# Mutating a nanobody against a Rhodospirillaceae acyl carrier protein

The target is an acyl carrier protein from a Rhodospirillaceae bacterium.

Target sequence: MATGTDHQPSPDTFAALYEVIGGFNKTGTVLTPGTRFSEDLNFDSLVVMEFVAEVEDRFDISVPLNLLPDIATIADFAVALEKIVAEDRR

Starting nanobody, numbered sequentially along the chain: DVQLQASGGGSVQAGGSLRLSCVASQNILNNNKVGWYRQVPGSQRERVALIAGEIAIYAGSVEGRFTISRDNAKNSIYLQMNNLKPEDSAVYYCRARSNRSYWGQGTQVTVSS

Here is the predicted structure of the unmutated complex.
């Protein structure tokens, strides 16, 4: 059965996320799928909420607050974002 | 169905204050993201202020001048707008967001020089 490959976020999703994160990335940290919001970007809870609000407005979606504890890296957020977008289009 | 009713807009001189109110028909504001957006004709709606959990965030252009608050007992959110500028003139919409969005009908704010 073909599974697992459905969890790979597209390059377009990463590009869009990198653009949004760029507005919060004052020090110029290199962004990769494995970059961690807290440990690598030093986002605190306020900055995370601002980032999420910007994503929600740009993608016209709602990111449930209960997903945030499970998201550590840009790749984690990209997976969640694609799932939310797919549900909205249904 | 859930309804949001925005009010409190009006005309005011630059430097003045207004307080916007938004009342929900159901108890949906206490556990949701709630906020105020504004739109100038010909432009996209922009986020002005948002409460998510216990954190309030503001657009940079209004920080220090606007304050969002929530009164769960009255199913209401408010936007206190101080030191208003002509650039603040817009239709203001309240929004409550969970797994979907609910929008108010808007209230006009006009700030004259």
């Amino acid at each position: 059965m073909a599974t697992g490959t459905d969890h790979q976020p597209s390059p377009d999703t990463f590009a869009a996320l990198y653009e949004v994160i760029g507005g919060f990335n004052k020090t110029g940290t290199v962004l990769t799928p494995g970059t961690r919001f807290s440990e690598d970007l030093n986002f605190d809870s306020l900055v995370v909420m601002e980032f999420v609000a910007e994503v929600e407005d740009r993608f016209d979606i709602s990111v449930p607050l209960n997903l945030l504890p499970d998201i550590a890296t840009i790749a984690d957020f990209a997976v969640a974002l694609e799932k939310i977008v797919a549900e909205d289009r249904r | 169905d859930v309804q949001l009713q925005a009010s409190g807009g009006g005309s005011v001189q630059a430097g003045g204050s207004l307080r916007l109110s938004c009342v929900a028909s159901q108890n949906i504001l206490n556990n949701n993201k709630v906020g105020w957006y504004r739109q100038v004709p010909g432009s996209q709606r922009e986020r002005v202020a948002l409460i998510a959990g216990e954190i309030a965030i503001y657009a940079g252009s209004v920080e220090g001048r606007f304050t969002i608050s929530r009164d769960n007992a009255k199913n209401s959110i408010y936007l206190q707008m101080n030191n208003l500028k002509p650039e603040d003139s817009a239709v203001y919409y309240c929004r409550a967001r969970s797994n979907r969005s609910y929008w108010g009908q808007g209230t006009q704010v006009t700030v004259s020089s």

All structures and effects described here are computational predictions, and none has been confirmed by experiment.

## Variant 1: I55->Y and R97->M

With I55->Y in CDR2 and R97->M in CDR3, the nanobody is predicted to bind about as tightly as the starting design. The isoleucine lies against target S45 and L46, while the tyrosine keeps S45 and trades L46 for M49. The uncharged methionine still rests on target S62 but gives up the arginine's salt bridges to target E56 and D57. Either both mutations matter little or their effects cancel. The starting design remains the template, meaning the best design so far, on which each new variant is built.

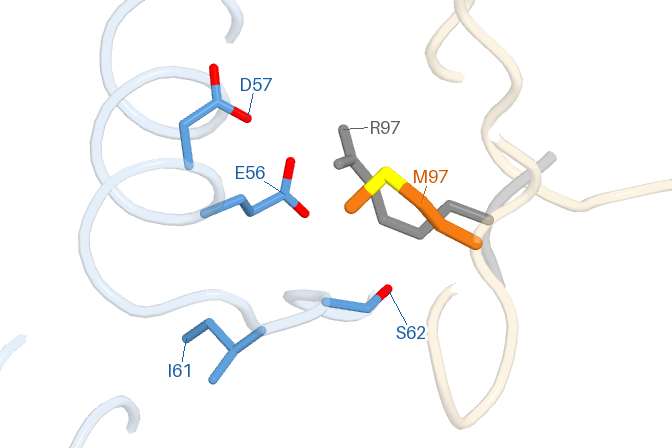
R97->M beside target E56, D57, I61 and S62, with the old side chain in gray, the new one in orange and target residues in blue. Each close-up shows one of several predicted models, with close polar atoms joined by dashes; only those that persist from model to model count as bonds in the text.

## Variant 2: K33->Y and R97->T

Combining K33->Y in CDR1 with R97->T in CDR3 is predicted to destabilize the complex severely. In the template, K33 forms a salt bridge with target E56, hydrogen bonds to the backbone of target V63 and lies against target L65. R97 pairs with target E56 and D57. The variant cannot be placed reliably on the target, so its contacts are unknown. Removing two positive charges from an acidic surface is a plausible cause, and neither mutation is kept.

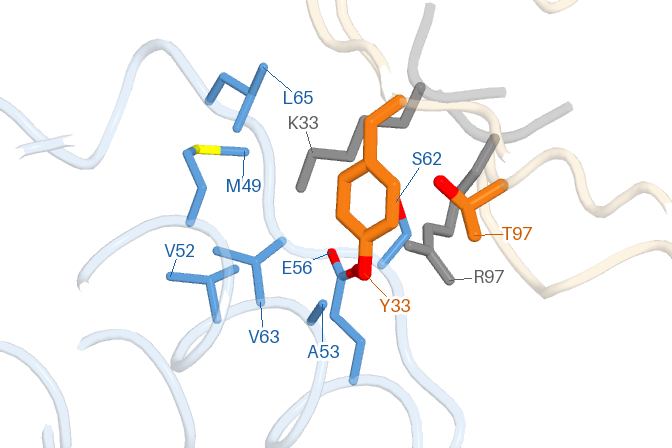
K33->Y and R97->T with nearby target residues, including E56, S62, V63 and L65.

## Variant 3: G53->S and I55->T

Two CDR2 mutations, G53->S and I55->T, leave predicted binding essentially unchanged. Serine, like the glycine it replaces, only grazes target L65. Threonine gives up the isoleucine's contacts with target S45 and L46 and meets M49 instead, which may be an even exchange. The template stays the same.

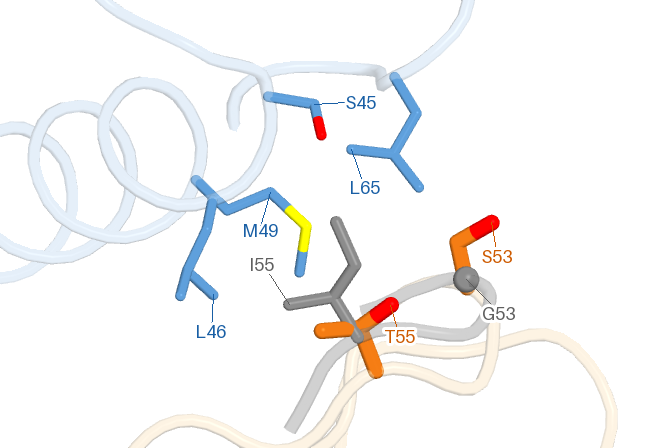
I55->T and G53->S near target S45, L46, M49 and L65.

## Variant 4: G53->A

On its own, G53->A in CDR2 is predicted to have no real effect on the stability of the complex. The added methyl group leaves the contact with target L65 marginal. Elsewhere, binder I57 gains a contact with target L46, and binder R97 loses its salt bridge to target E56. A small side chain seems to fit here without offering an advantage, so the glycine stays.

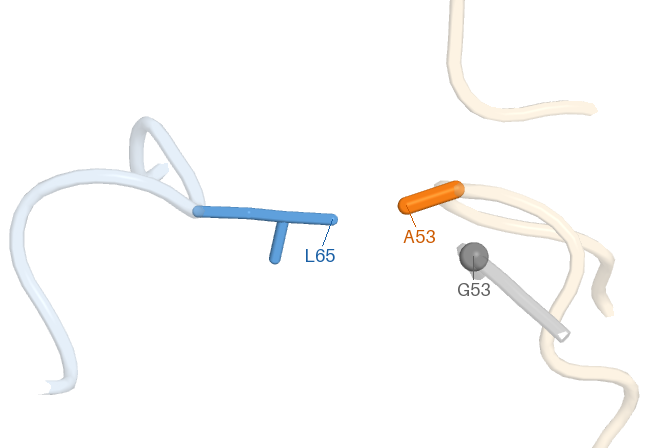
G53->A next to target L65.

## Variant 5: I57->S

The CDR2 mutation I57->S is predicted to make the nanobody bind more weakly. The isoleucine rests against target E50, whose side chain has a short hydrocarbon stretch below its charged tip. With serine, no dependable binding arrangement emerges. The likely explanation is that so small a side chain supplies too little nonpolar surface, and the template keeps I57.

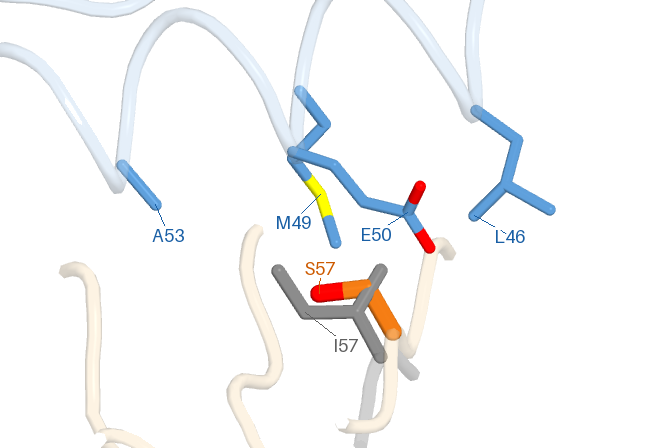
I57->S facing target L46, M49, E50 and A53.

## Variant 6: K33->Y

Made alone, K33->Y in CDR1 is predicted to weaken binding sharply. As in variant 2, the position of the nanobody becomes uncertain, so this mutation is enough to produce that kind of loss. Lysine suits the site because its flexible carbon chain can lie along target L65 while its amine serves both E56 and the V63 backbone. A rigid, neutral ring probably cannot do all three jobs. K33 is retained.

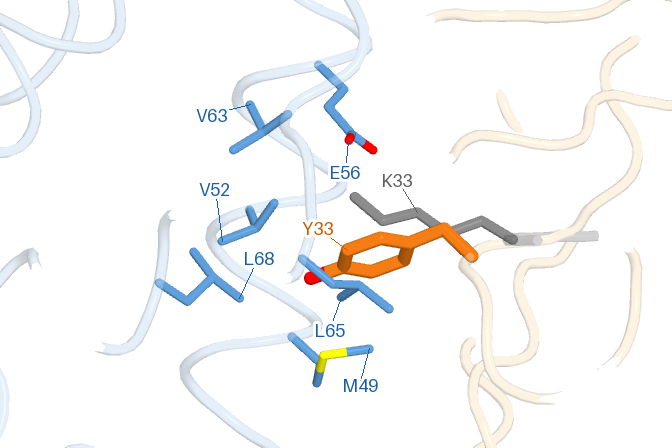
K33->Y among target M49, V52, E56, V63, L65 and L68.

## Variant 7: I57->T and R95->G

Pairing I57->T in CDR2 with R95->G in CDR3 gives a complex predicted to be about as stable as the template. Threonine keeps the contact with target E50 and adds L46, perhaps because it shares the branched shape of isoleucine, which serine lacks. Glycine loses the arginine's salt bridge to target D57. Further along CDR3, the hydrogen bond from binder S98 to target S62 gives way to bonds from binder R100 and S101. These may compensate, but with no net gain the template is unchanged.

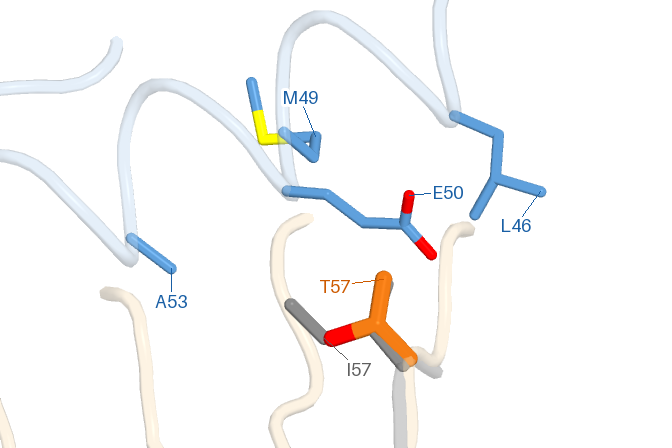
I57->T alongside target L46, M49, E50 and A53.

## Variant 8: N30->S and N99->D

Predicted binding holds steady with N30->S in CDR1 and N99->D in CDR3. Neither residue at position 30 makes a lasting contact with the target. At position 99, a faint contact with target S62 becomes an equally faint one with target D88. Both sites appear too peripheral for these mutations to matter, and neither is carried forward.

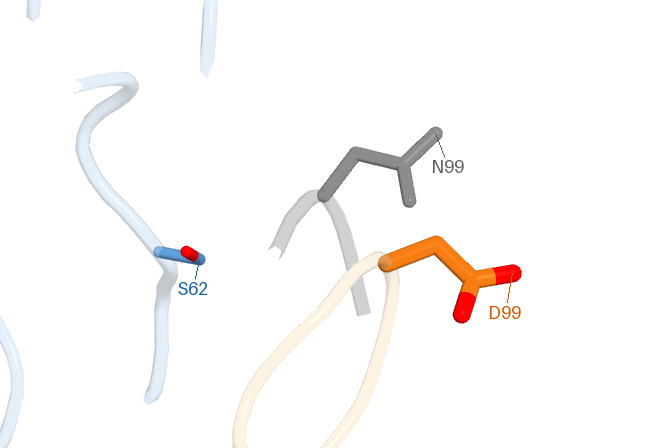
N99->D near target S62.

## Variant 9: I55->F and S98->G

Together, I55->F in CDR2 and S98->G in CDR3 are predicted to stabilize the complex. Phenylalanine keeps target S45 and L46 and adds M49, covering a patch that isoleucine, tyrosine and threonine each cover only in part. Glycine loses the backbone hydrogen bond that S98 makes to target S62, while binder framework residue R47 gains one to the backbone of target A53.

Broader nonpolar contact is a reasonable explanation, but glycine may also let CDR3 settle differently, and the two effects cannot be separated. This variant becomes the template.

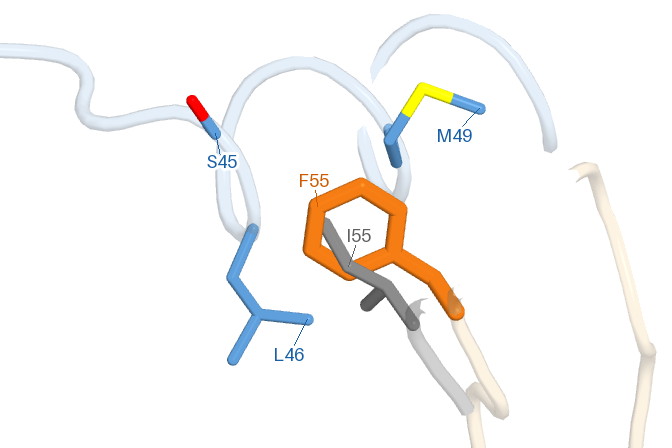
I55->F against target S45, L46 and M49.

## Variant 10: A52->T and R97->K

With A52->T in CDR2 and R97->K in CDR3, the nanobody is predicted to bind more tightly than the new template. Alanine hardly reaches target M49 and L65, whereas threonine makes a definite contact with M49. Binder K33 also gains a hydrogen bond to target S62.

In the template from variant 9, R97 has a wider network than at the start. It forms salt bridges to target E56, D57 and D60, bonds to the backbones of E56 and I61, and lies against E56, I61 and S62. Lysine retains only the salt bridges to E56 and D57. The contacts thus point toward threonine as the source of the gain, though this pair alone cannot establish that. Both mutations enter the template.

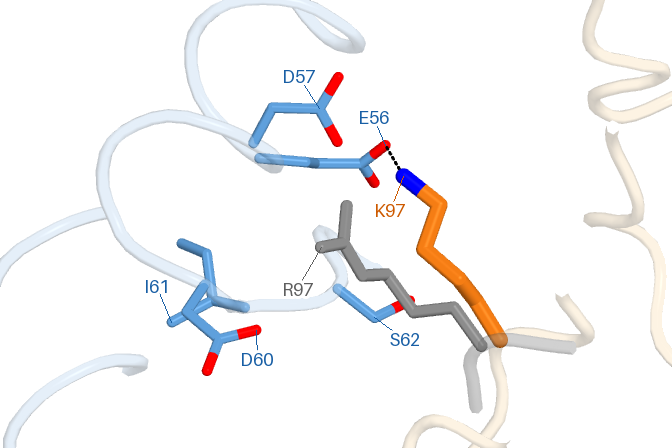
R97->K beside target E56, D57, D60, I61 and S62.

## Variant 11: G53->V

Introducing G53->V in CDR2 is predicted to destabilize the complex greatly. Glycine has only a glancing contact with target L65, and the valine variant yields no trustworthy placement to compare it with. Since alanine and serine were tolerated on the starting template, valine's branched side chain may be too bulky for the space or may strain the loop. G53 stays.

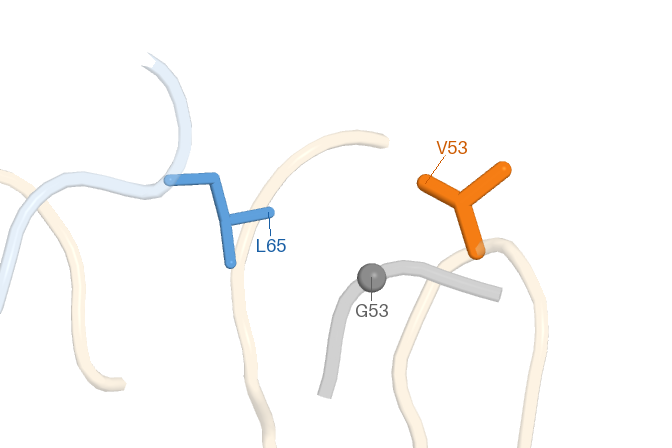
G53->V next to target L65.

## Variant 12: R95->Y

The nanobody is predicted to bind far more weakly with R95->Y in CDR3. The arginine forms salt bridges with target D57 and D60, while tyrosine makes no stable contact. Nearby, binder K97 also loses its salt bridges to target E56 and D57. Glycine was tolerated at position 95 in variant 7, albeit in a different setting, so lost charge may not be the whole story. The bulky ring may also disturb its neighbors in the loop. The template keeps R95.

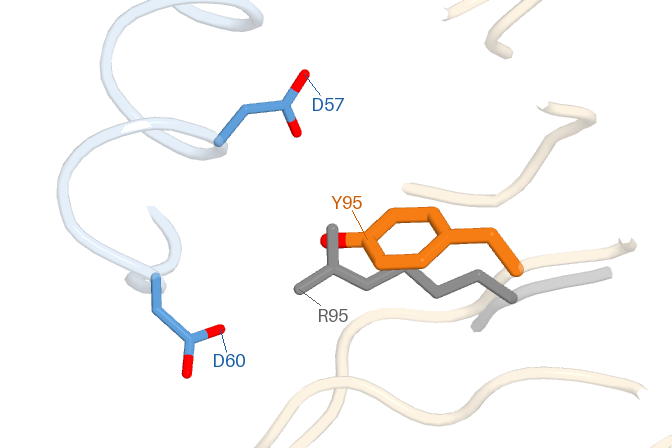
R95->Y facing target D57 and D60.

## Variant 13: N99->A

N99->A in CDR3 is predicted to be neutral for binding. Asparagine and alanine both just brush target D88. As with aspartate in variant 8, this suggests that the side chain contributes little, and the mutation is not adopted.

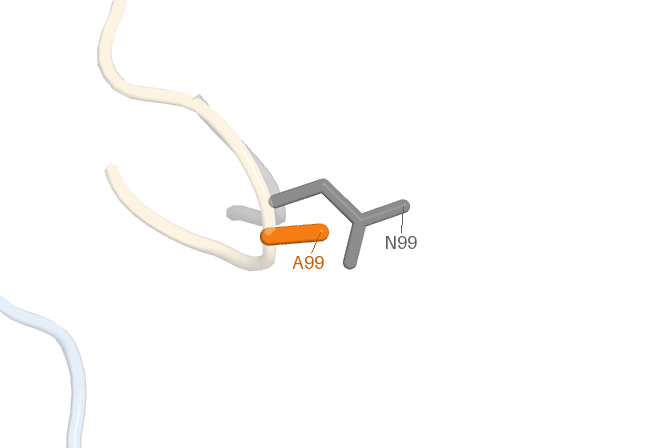
N99->A, with no target residue close enough to be drawn.

## Variant 14: L50->K and G98->V

Making L50->K in CDR2 and G98->V in CDR3 is predicted to leave the complex much less stable. Leucine only skims target A53, while lysine forms salt bridges with target E56 and D57. Valine loses the glycine's slight contact with target S62, and binder K97 gains contacts with target D60 and I61.

However, binder F55 comes away from target S45 and L46, and binder K33 from target L65. The nanobody seems to shift toward the acidic residues at the expense of its nonpolar contacts, so new salt bridges do not guarantee a gain. Either mutation could be responsible, and both are dropped.

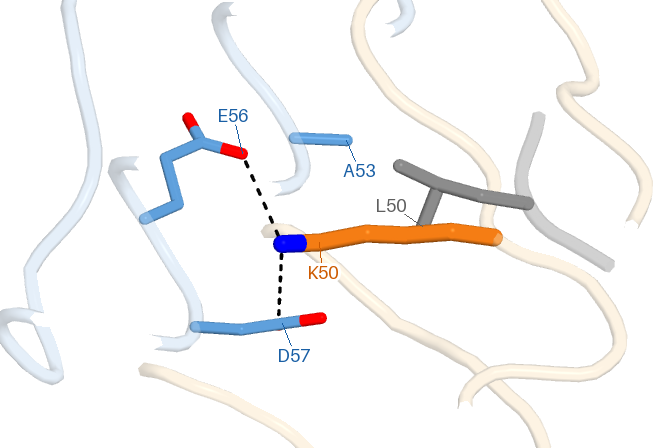
L50->K near target A53, E56 and D57.

## Variant 15: K33->F and A56->M

A large loss of predicted binding follows K33->F in CDR1 combined with A56->M in CDR2. Phenylalanine lies against target M49, V52, A53, E56 and L65, but cannot form the lysine's salt bridge to E56 or its hydrogen bonds to S62 and V63. Methionine loses even the alanine's faint contact with target L46. In CDR3, binder R95 trades target D60 for E56, and binder K97 loses target D57.

The result agrees with K33->Y in suggesting that a ring is a poor substitute for this lysine, although A56->M may contribute. The template is unchanged.

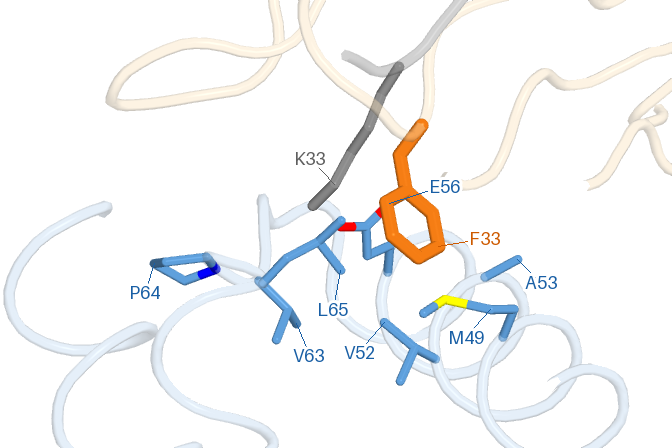
K33->F surrounded by target M49, V52, A53, E56, V63, P64 and L65.

## Variant 16: N32->I and T52->L

N32->I in CDR1 and T52->L in CDR2 are jointly predicted to weaken binding greatly. Position 32 has no persistent target contact before or after. Leucine keeps the threonine's contact with target M49 and adds L65, so the contacts do not explain the loss. Crowding at position 52 or an altered CDR1 shape is possible. Neither mutation is kept.

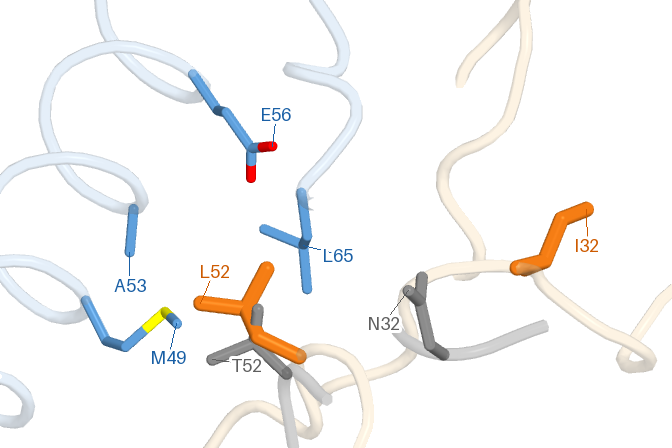
T52->L and N32->I with target M49, A53, E56 and L65.

## Variant 17: K97->R

K97->R, which restores the original CDR3 residue, is predicted to stabilize the complex. Lysine offers only salt bridges to target E56 and D57. Arginine pairs with D57 and D60, hydrogen bonds to the backbones of E56 and I61, and lies against E56, I61 and S62. Its broad guanidinium group can donate hydrogen bonds in several directions, which probably suits this cluster of acceptors.

This variant becomes the template. It differs from variant 9 only by A52->T, so the gain in variant 10 can now be credited to the threonine.

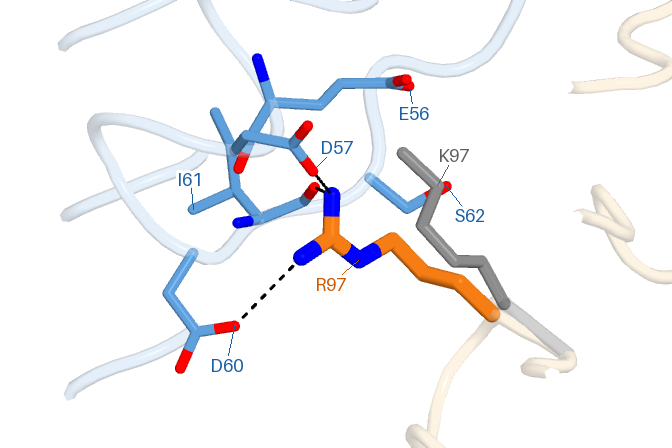
K97->R beside target E56, D57, D60, I61 and S62.

## Variant 18: F55->I and R97->P

With F55->I in CDR2 and R97->P in CDR3, the nanobody is predicted to bind much more weakly. Isoleucine loses target S45 and L46 and scarcely meets M49. Proline, which has no charge and constrains the backbone, keeps only a contact with target E56. The losses spread, as binder K33 releases target S62, binder T52 leaves target M49, and binder R95 loses target D57. Both the nonpolar and charged parts of the interface suffer, and the blame cannot be divided. The template stands.

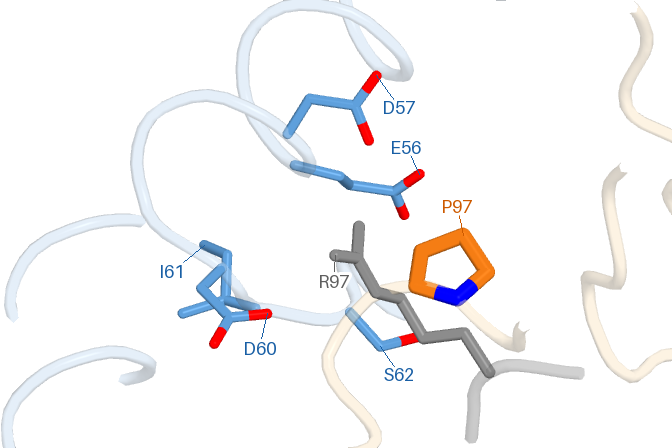
R97->P near target E56, D57, D60, I61 and S62.

## The best design

Variant 17 is the best overall, carrying A52->T, I55->F and S98->G relative to the start. It is predicted to bind far more tightly than the starting nanobody, though confidence in its modelled interface is only moderate.

Final sequence: DVQLQASGGGSVQAGGSLRLSCVASQNILNNNKVGWYRQVPGSQRERVALITGEFAIYAGSVEGRFTISRDNAKNSIYLQMNNLKPEDSAVYYCRARGNRSYWGQGTQVTVSS

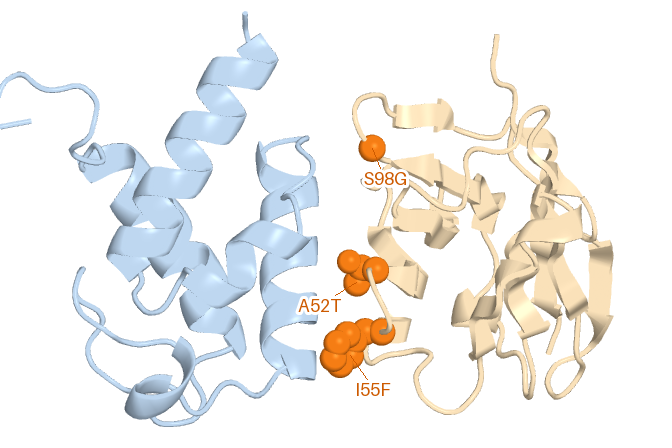
The whole final complex, with the target in pale blue, the nanobody in pale orange and the side chains that differ from the start as orange spheres.

## What this target wants from a binder

The predictions favor well-placed positive charges facing target E54, E56, D57 and D60. On the binder, that means lysine at position 33, arginine over lysine at 97, and arginine at 95, although glycine there is tolerated in one pairing. K33 and R97 also bond to the target backbone, which likely adds to their value. Binder framework residues Y37 and R47 both engage target D57, and R47 also reaches E54, but neither was mutated.

Against target S45, L46, M49 and E50, the predictions favor snug, largely nonpolar contact. The best arrangement has threonine at binder position 52, a branched side chain at 57, and phenylalanine at 55, whose benefit appears together with glycine at 98. Binder position 53 should stay small, while 30 and 99 seem to matter little.

The mutations to avoid in the binder are aromatic rings at 33, tyrosine at 95, valine at 53 and serine at 57. Lysine at 50, leucine at 52 and proline at 97 are suspect too, though each appears only alongside another mutation. Extra contacts in one place are not favored when established ones are lost elsewhere.